Biochemist: The most striking residue at this site is a tryptophan on one of the target's strands, so let's start there. The target is a Bacillaceae protein of unknown function, and the sequence we have may be only one domain of it. Its sequence is: MKIRITEGRGWYTDKVGEVFDVVGRWGSHKYIVNNNGDTENYFVSDGYCEIVDESNSEADAINSPQHYTNGRFETIEIIEEITKGYDNGYVSYCVGNALKYLARAPYKHGEPTEDLRKAAKYIEFAIEHLAKEGE
The binder is a 73-residue minibinder, and our starting design is: SLLAALDRYEQDDSPDIRRFARRVKRQFRNNGGNPEDAFEIFLDVVLQSDIDPEEAKQFAIDIIAAIEEALAQ

Here is the predicted structure of the unmutated complex.
């Protein structure tokens, strides 16, 4: 599978139009690409590229560590969209982790309690942090 | 600075925190070292992780504060 850069950012700011081989996915919204045989992982965000060759698109499935879908969109995309609504970086981090554990809870341990507790802990941390900001 | 905070946590008593700090630092450097990417990289690394929320709390607070400080410049 290959992608072309359509918009510059970060390490590909000056690489619009360049094509890269996809070697996997990182998280919900990034391709991992081969950058000139470099052994380090390089990321390209989904909104900044387009697919130009769909050969071997199984790489996306292999490098996605979570199996949390709800039919209309990936849970990771939901996490990304929701966390963007928070102005506070730590609160956003807490909300993102809480959403992850809520989505994972039915599947990870055959019993949801542990992951539900982790989600609740992150929500507590977010609330605690917001109370400190209000001081 | 962000790199200084990550360097400090690479020496943390927790093996999990040391590993997170190394992963964040490596991905940040490899992807251009720009503060504009730092929060997304941090969040992506920790979302793929399974560390105890209490153990990660101070690390997350400190790194996010360092990212926000870098962005304010």
């Amino acid at each position: 599978m290959k992608i072309r850069i359509t918009e510059g950012r970060g390490w590909y700011t000056d690489k619009v139009g360049e094509v890269f081989d996809v070697v996997g996915r990182w998280g919900s919204h990034k391709y991992i690409v081969n950058n000139n045989g470099d052994t380090e992982n390089y990321f390209v965000s989904d909104g900044y590229c387009e697919i130009v060759d769909e050969s071997n698109s199984e790489a996306d499935a292999i490098n996605s560590p979570q199996h949390y879908t709800n039919g209309r969109f990936e849970t990771i995309e939901i996490i990304e969209e929701i966390t963007k609504g928070y102005d506070n970086g730590y609160v956003s981090y807490c909300v993102g982790n809480a959403l992850k554990y809520l989505a994972r809870a039915p599947y990870k341990h055959g019993e949801p309690t542990e992951d539900l507790r982790k989600a609740a802990k992150y929500i507590e941390f977010a609330i605690e942090h917001l109370a400190k900001e209000g001081e | 600075s962000l790199l200084a905070a990550l360097d400090r946590y690479e020496q943390d008593d927790s093996p999990d925190i040391r590993r997170f700090a190394r992963r964040v630092k490596r991905q940040f450097r490899n992807n251009g070292g720009n503060p504009e990417d730092a929060f997304e990289i941090f969040l992506d690394v920790v979302l793929q992780s399974d560390i105890d929320p209490e153990e990660a709390k101070q690390f997350a607070i400190d790194i996010i504060a360092a990212i926000e400080e870098a962005l304010a410049q």
What surrounds that tryptophan?

Structural biologist: It is the target's W26, and the target's K30 and F43 lie close by. Helix 3 of the binder covers this patch, and D44 packs against W26. Helices 3 and 4 then run over a second surface, rich in aromatics and lysines, that includes the target's Y90, Y93, K121, Y122 and F125. Keep in mind that nothing here is measured: the complexes are computed models, and each verdict on binding rests on those models and on how well their interfaces score.

Biochemist: The first candidate pairs two changes, N34L in the loop before helix 3 and D44H in helix 3. Do they hurt the binder's binding?

Structural biologist: No, together they are predicted to help, so both are carried forward in a new incumbent. N34 only grazes the target's G10, whereas L34 packs on R9 and G10. H44 stays against W26, as D44 did, and the binder's N30 gains an H-bond to the target's Y42. Leucine's larger nonpolar side chain may explain the new loop packing, but the two changes came together, so neither earns the credit alone.

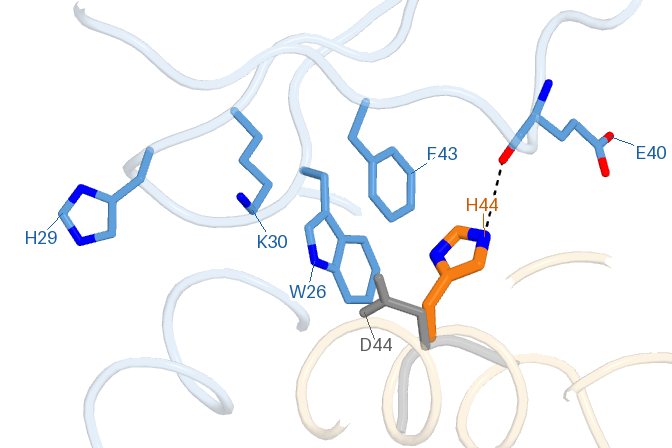
D44H in close-up, with the old side chain in gray, the new one in orange and the target's W26, H29, K30, E40 and F43 in blue. The close-ups each come from a single predicted structure, whose polar contacts are dashed; a bond that most other predictions lack is treated as absent in the text.

Biochemist: Next is F42Y, also in helix 3. If we make it, do we lose affinity?

Structural biologist: Yes, predicted affinity falls, and by a large margin, so F42 stays. Both side chains pack on the target's Y93, so the listed contacts don't account for the drop. My inference is that tyrosine's extra hydroxyl is a poor fit for a spot that suits a purely nonpolar ring.

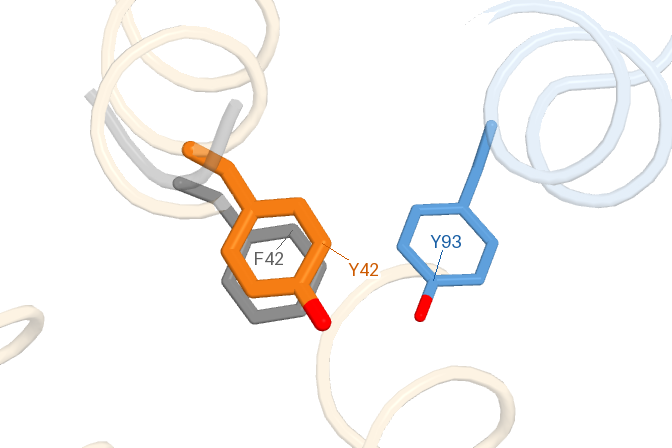
F42Y in close-up beside the target's Y93.

Biochemist: Now P53M, near the start of helix 4. After it, does the binder bind the target more or less avidly?

Structural biologist: Far less avidly, according to the prediction, and the incumbent keeps P53. That proline packs on the target's K118, K121, Y122 and F125. M53 can't be placed with confidence, so its contacts are unknown. One possible reason is that methionine is much more flexible than proline.

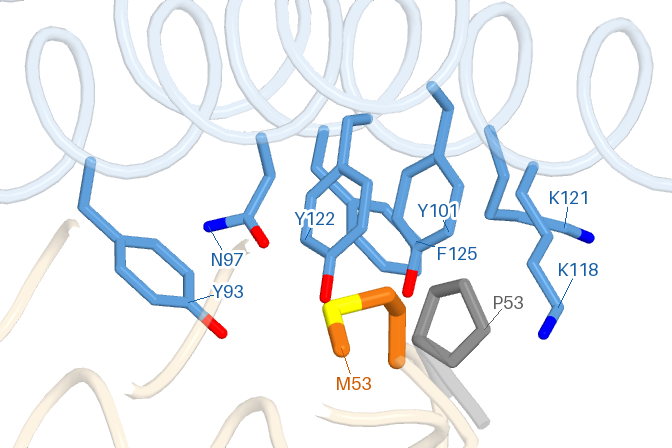
P53M laid onto the earlier design's pose, with the target's Y93, N97, Y101, K118, K121, Y122 and F125.

Biochemist: Towards the end of helix 4, the candidate is E68D. Should I expect it to boost binding?

Structural biologist: No, expect no real change; the incumbent stands. The side chain of E68 makes an H-bond to the backbone of the target's G89, and D68 has no lasting contact with the target. Aspartate carries the same charge on a shorter side chain, which may be why it falls short. The H-bond seems to contribute little to predicted binding.

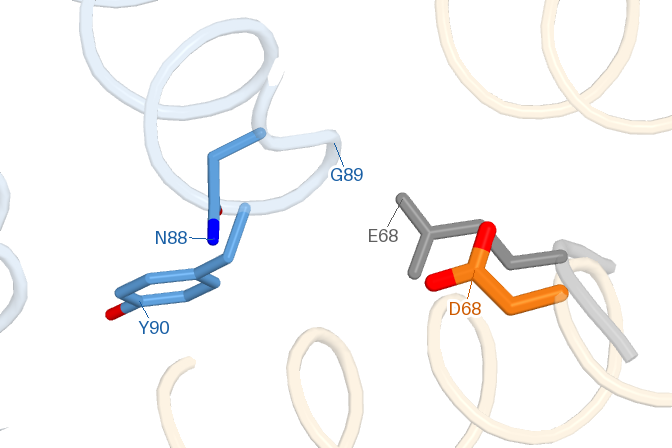
E68D in close-up near the target's N88, G89 and Y90.

Biochemist: Back to position 53, this time with P53A. Characterise its effect on binding to the target.

Structural biologist: Unfavourable: predicted binding suffers badly, and P53 is kept again. The proline's packing on K118, K121, Y122 and F125 is the contact at stake, and A53 has no reliable modelled position. Alanine is smaller and would be expected to cover less of that surface. Methionine isn't small, though, so size can't be the whole story at this position.

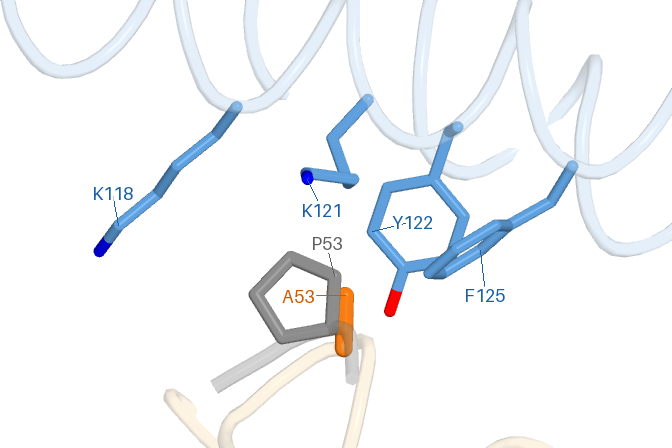
P53A in close-up near the target's K118, K121, Y122 and F125.

Biochemist: In the loop between helices 3 and 4, the candidate is S49T. Does it hurt the binder's binding?

Structural biologist: No, predicted binding is essentially unchanged, and the incumbent keeps S49. The key contact here is an H-bond from the binder's backbone to the target's K100, and it survives with T49. That makes sense, since the side chain doesn't make it. Elsewhere, N30 loses its H-bond to the target's Y42 and the binder's E36 loses a salt bridge with R9, with no visible penalty overall.

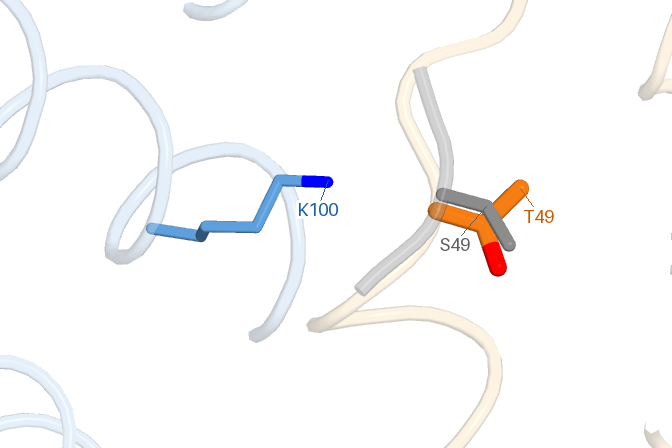
S49T in close-up near the target's K100.

Biochemist: Let's return to the tryptophan with H44I. If we make this change, do we lose affinity?

Structural biologist: Yes, affinity is predicted to fall, so H44 remains. I44 still packs on W26 and adds the target's F43, while the binder's R26 picks up packing and a salt bridge with the target's E40. More contacts, then, but a worse prediction. Isoleucine gives up histidine's polarity, which may matter on a patch that has charged residues around the tryptophan.

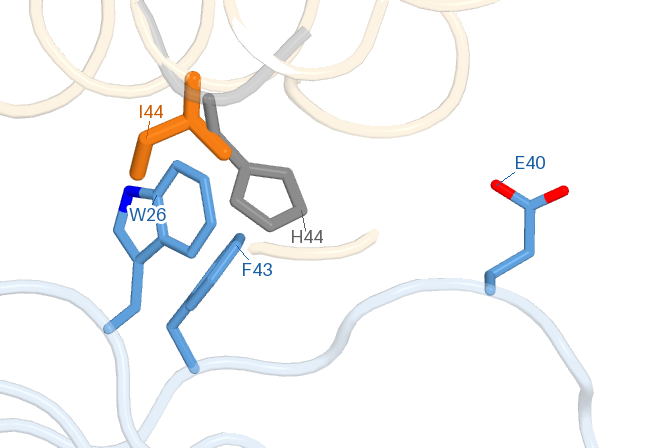
H44I in close-up near the target's W26, E40 and F43.

Biochemist: The next candidate combines Q27A in helix 2 with I61L in helix 4. Does the binder now bind the target more or less avidly?

Structural biologist: Apparently neither; predicted binding looks unchanged, and neither change is adopted. Q27 packs on the target's N41, and the smaller A27 hardly reaches it. L61 packs on Y90 just as I61 does. Elsewhere, the binder's E40 gains an H-bond to the target's H29, and its I41 packs on the target's F43. Those gains might offset the loss at position 27, but the pair can't be separated.

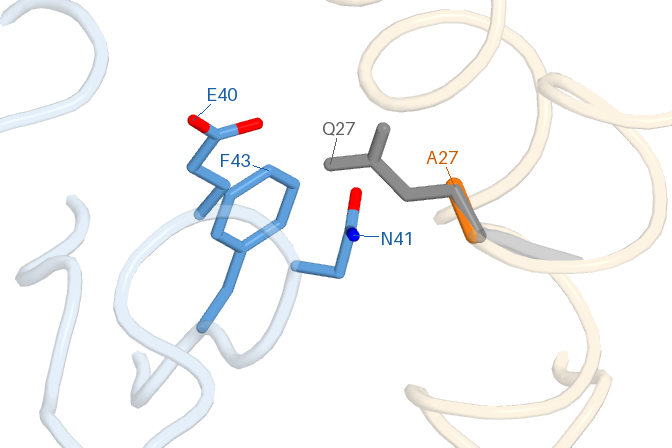
Q27A in close-up near the target's E40, N41 and F43.

Biochemist: Now a charge reversal in helix 4, E54R. Should I expect it to boost binding?

Structural biologist: Yes, a boost is predicted, and R54 joins L34 and H44 in the new incumbent. The contacts don't explain it. E54 forms a salt bridge with the target's K121 and packs on F125; R54 keeps the F125 packing but, being positive, can't pair with a lysine. The binder's I41 now packs on W26 and its L43 on Y93, while N30 loses its H-bond to Y42 and E36 its salt bridge with R9. On charge alone, I would have guessed the opposite result.

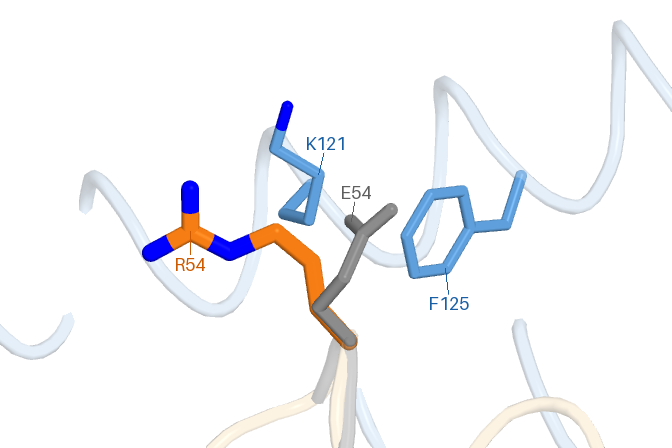
E54R in close-up near the target's K121 and F125.

Biochemist: L34Q tests the loop leucine by itself. Characterise its effect on binding to the target.

Structural biologist: Unfavourable: predicted binding drops sharply, and L34 stays. Its packing on R9 and G10 disappears, and Q34 finds no stable contact in its place. Two polar contacts appear elsewhere, an H-bond from Q27 to the target's N41 and a salt bridge from the binder's D37 to K30. Packing is lost, however, from R26 to N41, from Q27 to F43 and from the binder's I41 to W26. Glutamine is of similar size but polar, so a nonpolar side chain seems to be what this spot needs.

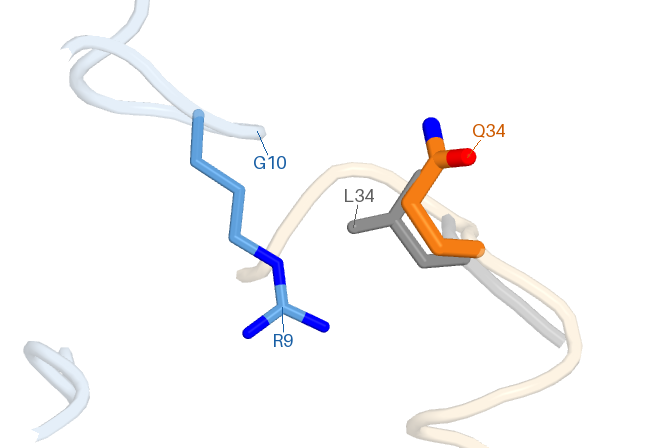
L34Q in close-up near the target's R9 and G10.

Biochemist: V46G takes a side chain away from helix 3. Does that hurt the binder's binding?

Structural biologist: No, it is predicted to help, and G46 enters the incumbent. The contacts don't show why. V46 packs on the target's Y93, while G46 makes only marginal contact with N97 and K100. Glycine also tends to loosen helices, which makes the gain more surprising. Relief from crowding is possible, but that is a guess.

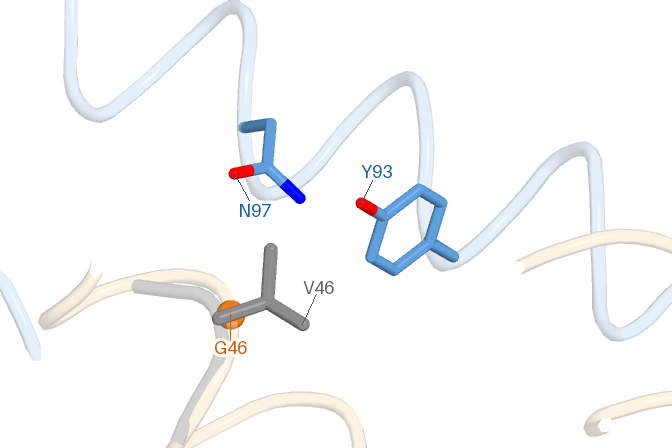
V46G in close-up near the target's Y93 and N97.

Biochemist: Here is another pair: F20Y in helix 2 and P53L in helix 4. If we make both, do we lose affinity?

Structural biologist: Yes, a loss of affinity is predicted, and both are dropped. Y20 gains an H-bond to the target's Y93, which F20 only brushes against. L53 packs on Y122 and F125 but gives up the proline's contacts with K118 and K121. The binder's R23 gains a salt bridge with the target's E40, while I64 loses its packing on Y93. The lost lysine contacts may contribute, though the pairing prevents a firm assignment.

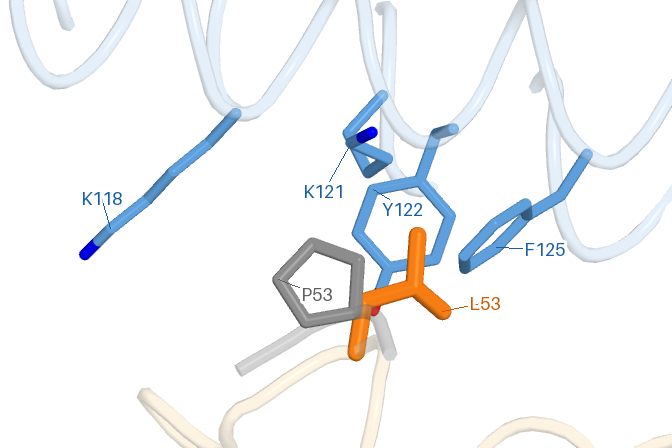
P53L in close-up near the target's K118, K121, Y122 and F125.

Biochemist: The next candidate has R26K in helix 2 and K57L in helix 4. After these, is binding more or less avid?

Structural biologist: Much less avid, by prediction, so R26 and K57 both stay. K26 packs on the target's N41 as R26 does. K57 packs on F125 and forms a salt bridge with E128; L57 packs on Y90 and F125 but, being uncharged, loses the salt bridge. I64 also loses its packing on Y93. The missing charge pair is a plausible cause, but this candidate can't isolate it.

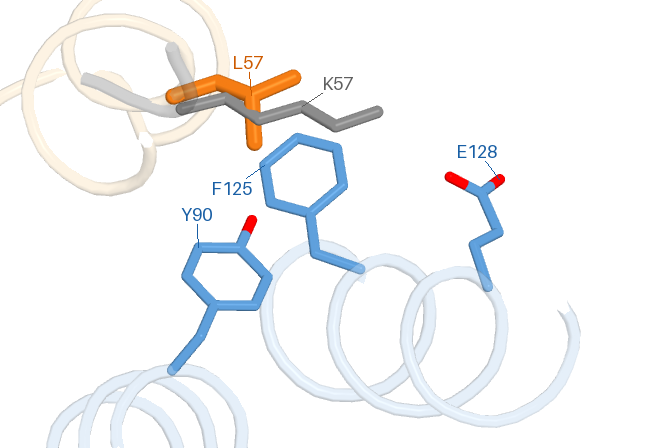
K57L in close-up near the target's Y90, F125 and E128.

Biochemist: Two helix 3 changes now, E40D and H44F, both facing the tryptophan patch. Should I expect them to boost binding?

Structural biologist: No, expect a decline; neither is kept. D40 retains the packing on W26 and the salt bridge with K30, and it still sits near the target's like-charged E80. In the incumbent, H44 packs on W26 and I76 and makes an H-bond to E80. F44 packs more widely, on W26, I32, N41, F43 and I76, but can't make that H-bond. Around it, R26 shifts from N41 to the target's E40, L43 gains W26, and both Q27 and N31 lose packing on the target's F43. The lost polarity at position 44 may matter, as it may have with isoleucine, though E40D could share the blame.

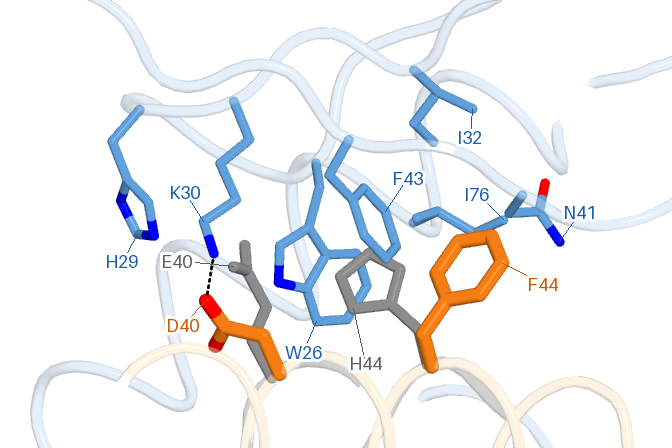
H44F and E40D in close-up near the target's W26, H29, K30, I32, N41, F43 and I76.

Biochemist: K57P changes position 57 alone. Characterise its effect on binding to the target.

Structural biologist: Unfavourable: predicted binding suffers, and K57 is retained. P57 still packs on F125, but the salt bridge with the target's E128 is gone. Losing that charge pair is a reasonable explanation, and it fits the leucine result too, although a proline within a helix may bring costs of its own.

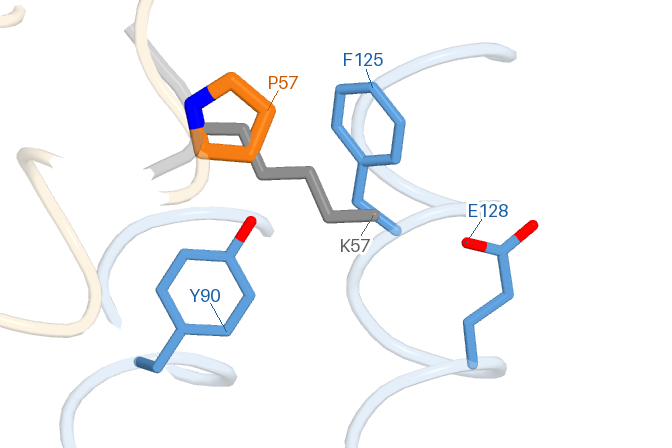
K57P in close-up near the target's Y90, F125 and E128.

Biochemist: One position earlier in helix 4, we have A56W. Does it hurt the binder's binding?

Structural biologist: Yes, the model predicts severe harm, so A56 stays. The alanine lies at the edge of contact with the target's Y93 and Y122, and W56 settles on neither. I64 loses its packing on Y93, and a new backbone H-bond from G46 to K100 doesn't make up for it. The likeliest reason is sheer bulk in a place that suits a small side chain.

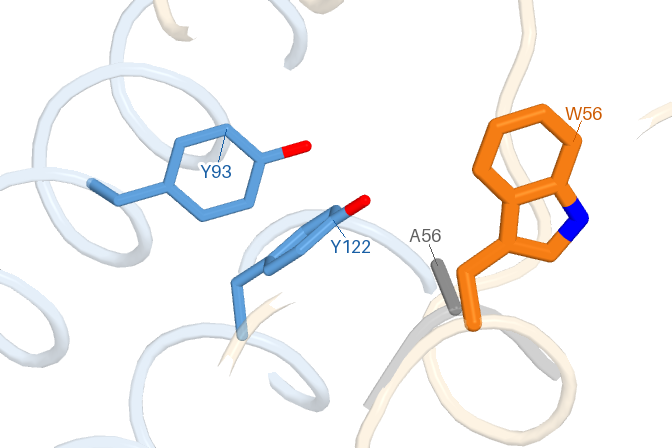
A56W in close-up near the target's Y93 and Y122.

Biochemist: Then I51M, in the loop leading into helix 4. If we make it, do we lose affinity?

Structural biologist: Yes, a large loss of affinity is predicted, and I51 is kept. The isoleucine has only slight contact with the target's Y101 and Y122, and M51 has no dependable modelled placement. The contacts don't explain so large an effect.

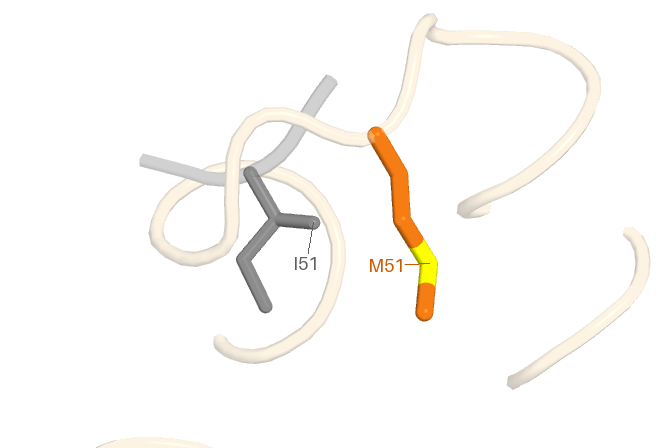
I51M laid onto the earlier design's pose, with no target residue close enough to be drawn.

Biochemist: Where does that leave us?

Structural biologist: The overall best is the incumbent carrying N34L, D44H, E54R and V46G, predicted to bind far better than the start. Its sequence is: SLLAALDRYEQDDSPDIRRFARRVKRQFRNNGGLPEDAFEIFLHVGLQSDIDPREAKQFAIDIIAAIEEALAQ

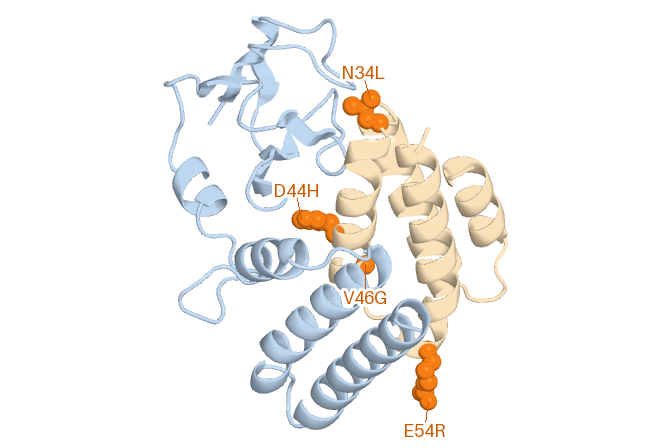
The whole final complex, with the target in pale blue, the binder in pale orange and the side chains that differ from the start as orange spheres.

Biochemist: So what does this target want from a binder?

Structural biologist: Around W26, the predictions favor a side chain at position 44 that can both pack and stay polar. Histidine does this, while isoleucine does worse despite making more contacts; phenylalanine also does worse, though alongside E40D. Nearby, the binder's E40 pairs with K30. Over R9 and G10, position 34 calls for a nonpolar side chain such as leucine, and glutamine should be avoided.

Against Y93, position 42 favors phenylalanine without a hydroxyl, and position 46 favors glycine over valine, for reasons the contacts don't reveal. On helix 4, keep proline at 53: alanine and methionine both fail badly, and leucine loses in company with F20Y. Keep lysine at 57 to pair with E128, a small residue at 56, and isoleucine at 51. Arginine beats glutamate at 54, but don't read that as a general rule about charge, because it faces a lysine.

Some positions look forgiving. S49 and E68 tolerate a close relative, and Q27A with I61L is neutral as a pair. D50, which bonds with Y101 and pairs with R104 and K118, was never varied, so keeping it is a sensible default, not a tested lesson. The broader caution is that extra contacts alone don't predict a better binder here; the kind of side chain matters as much.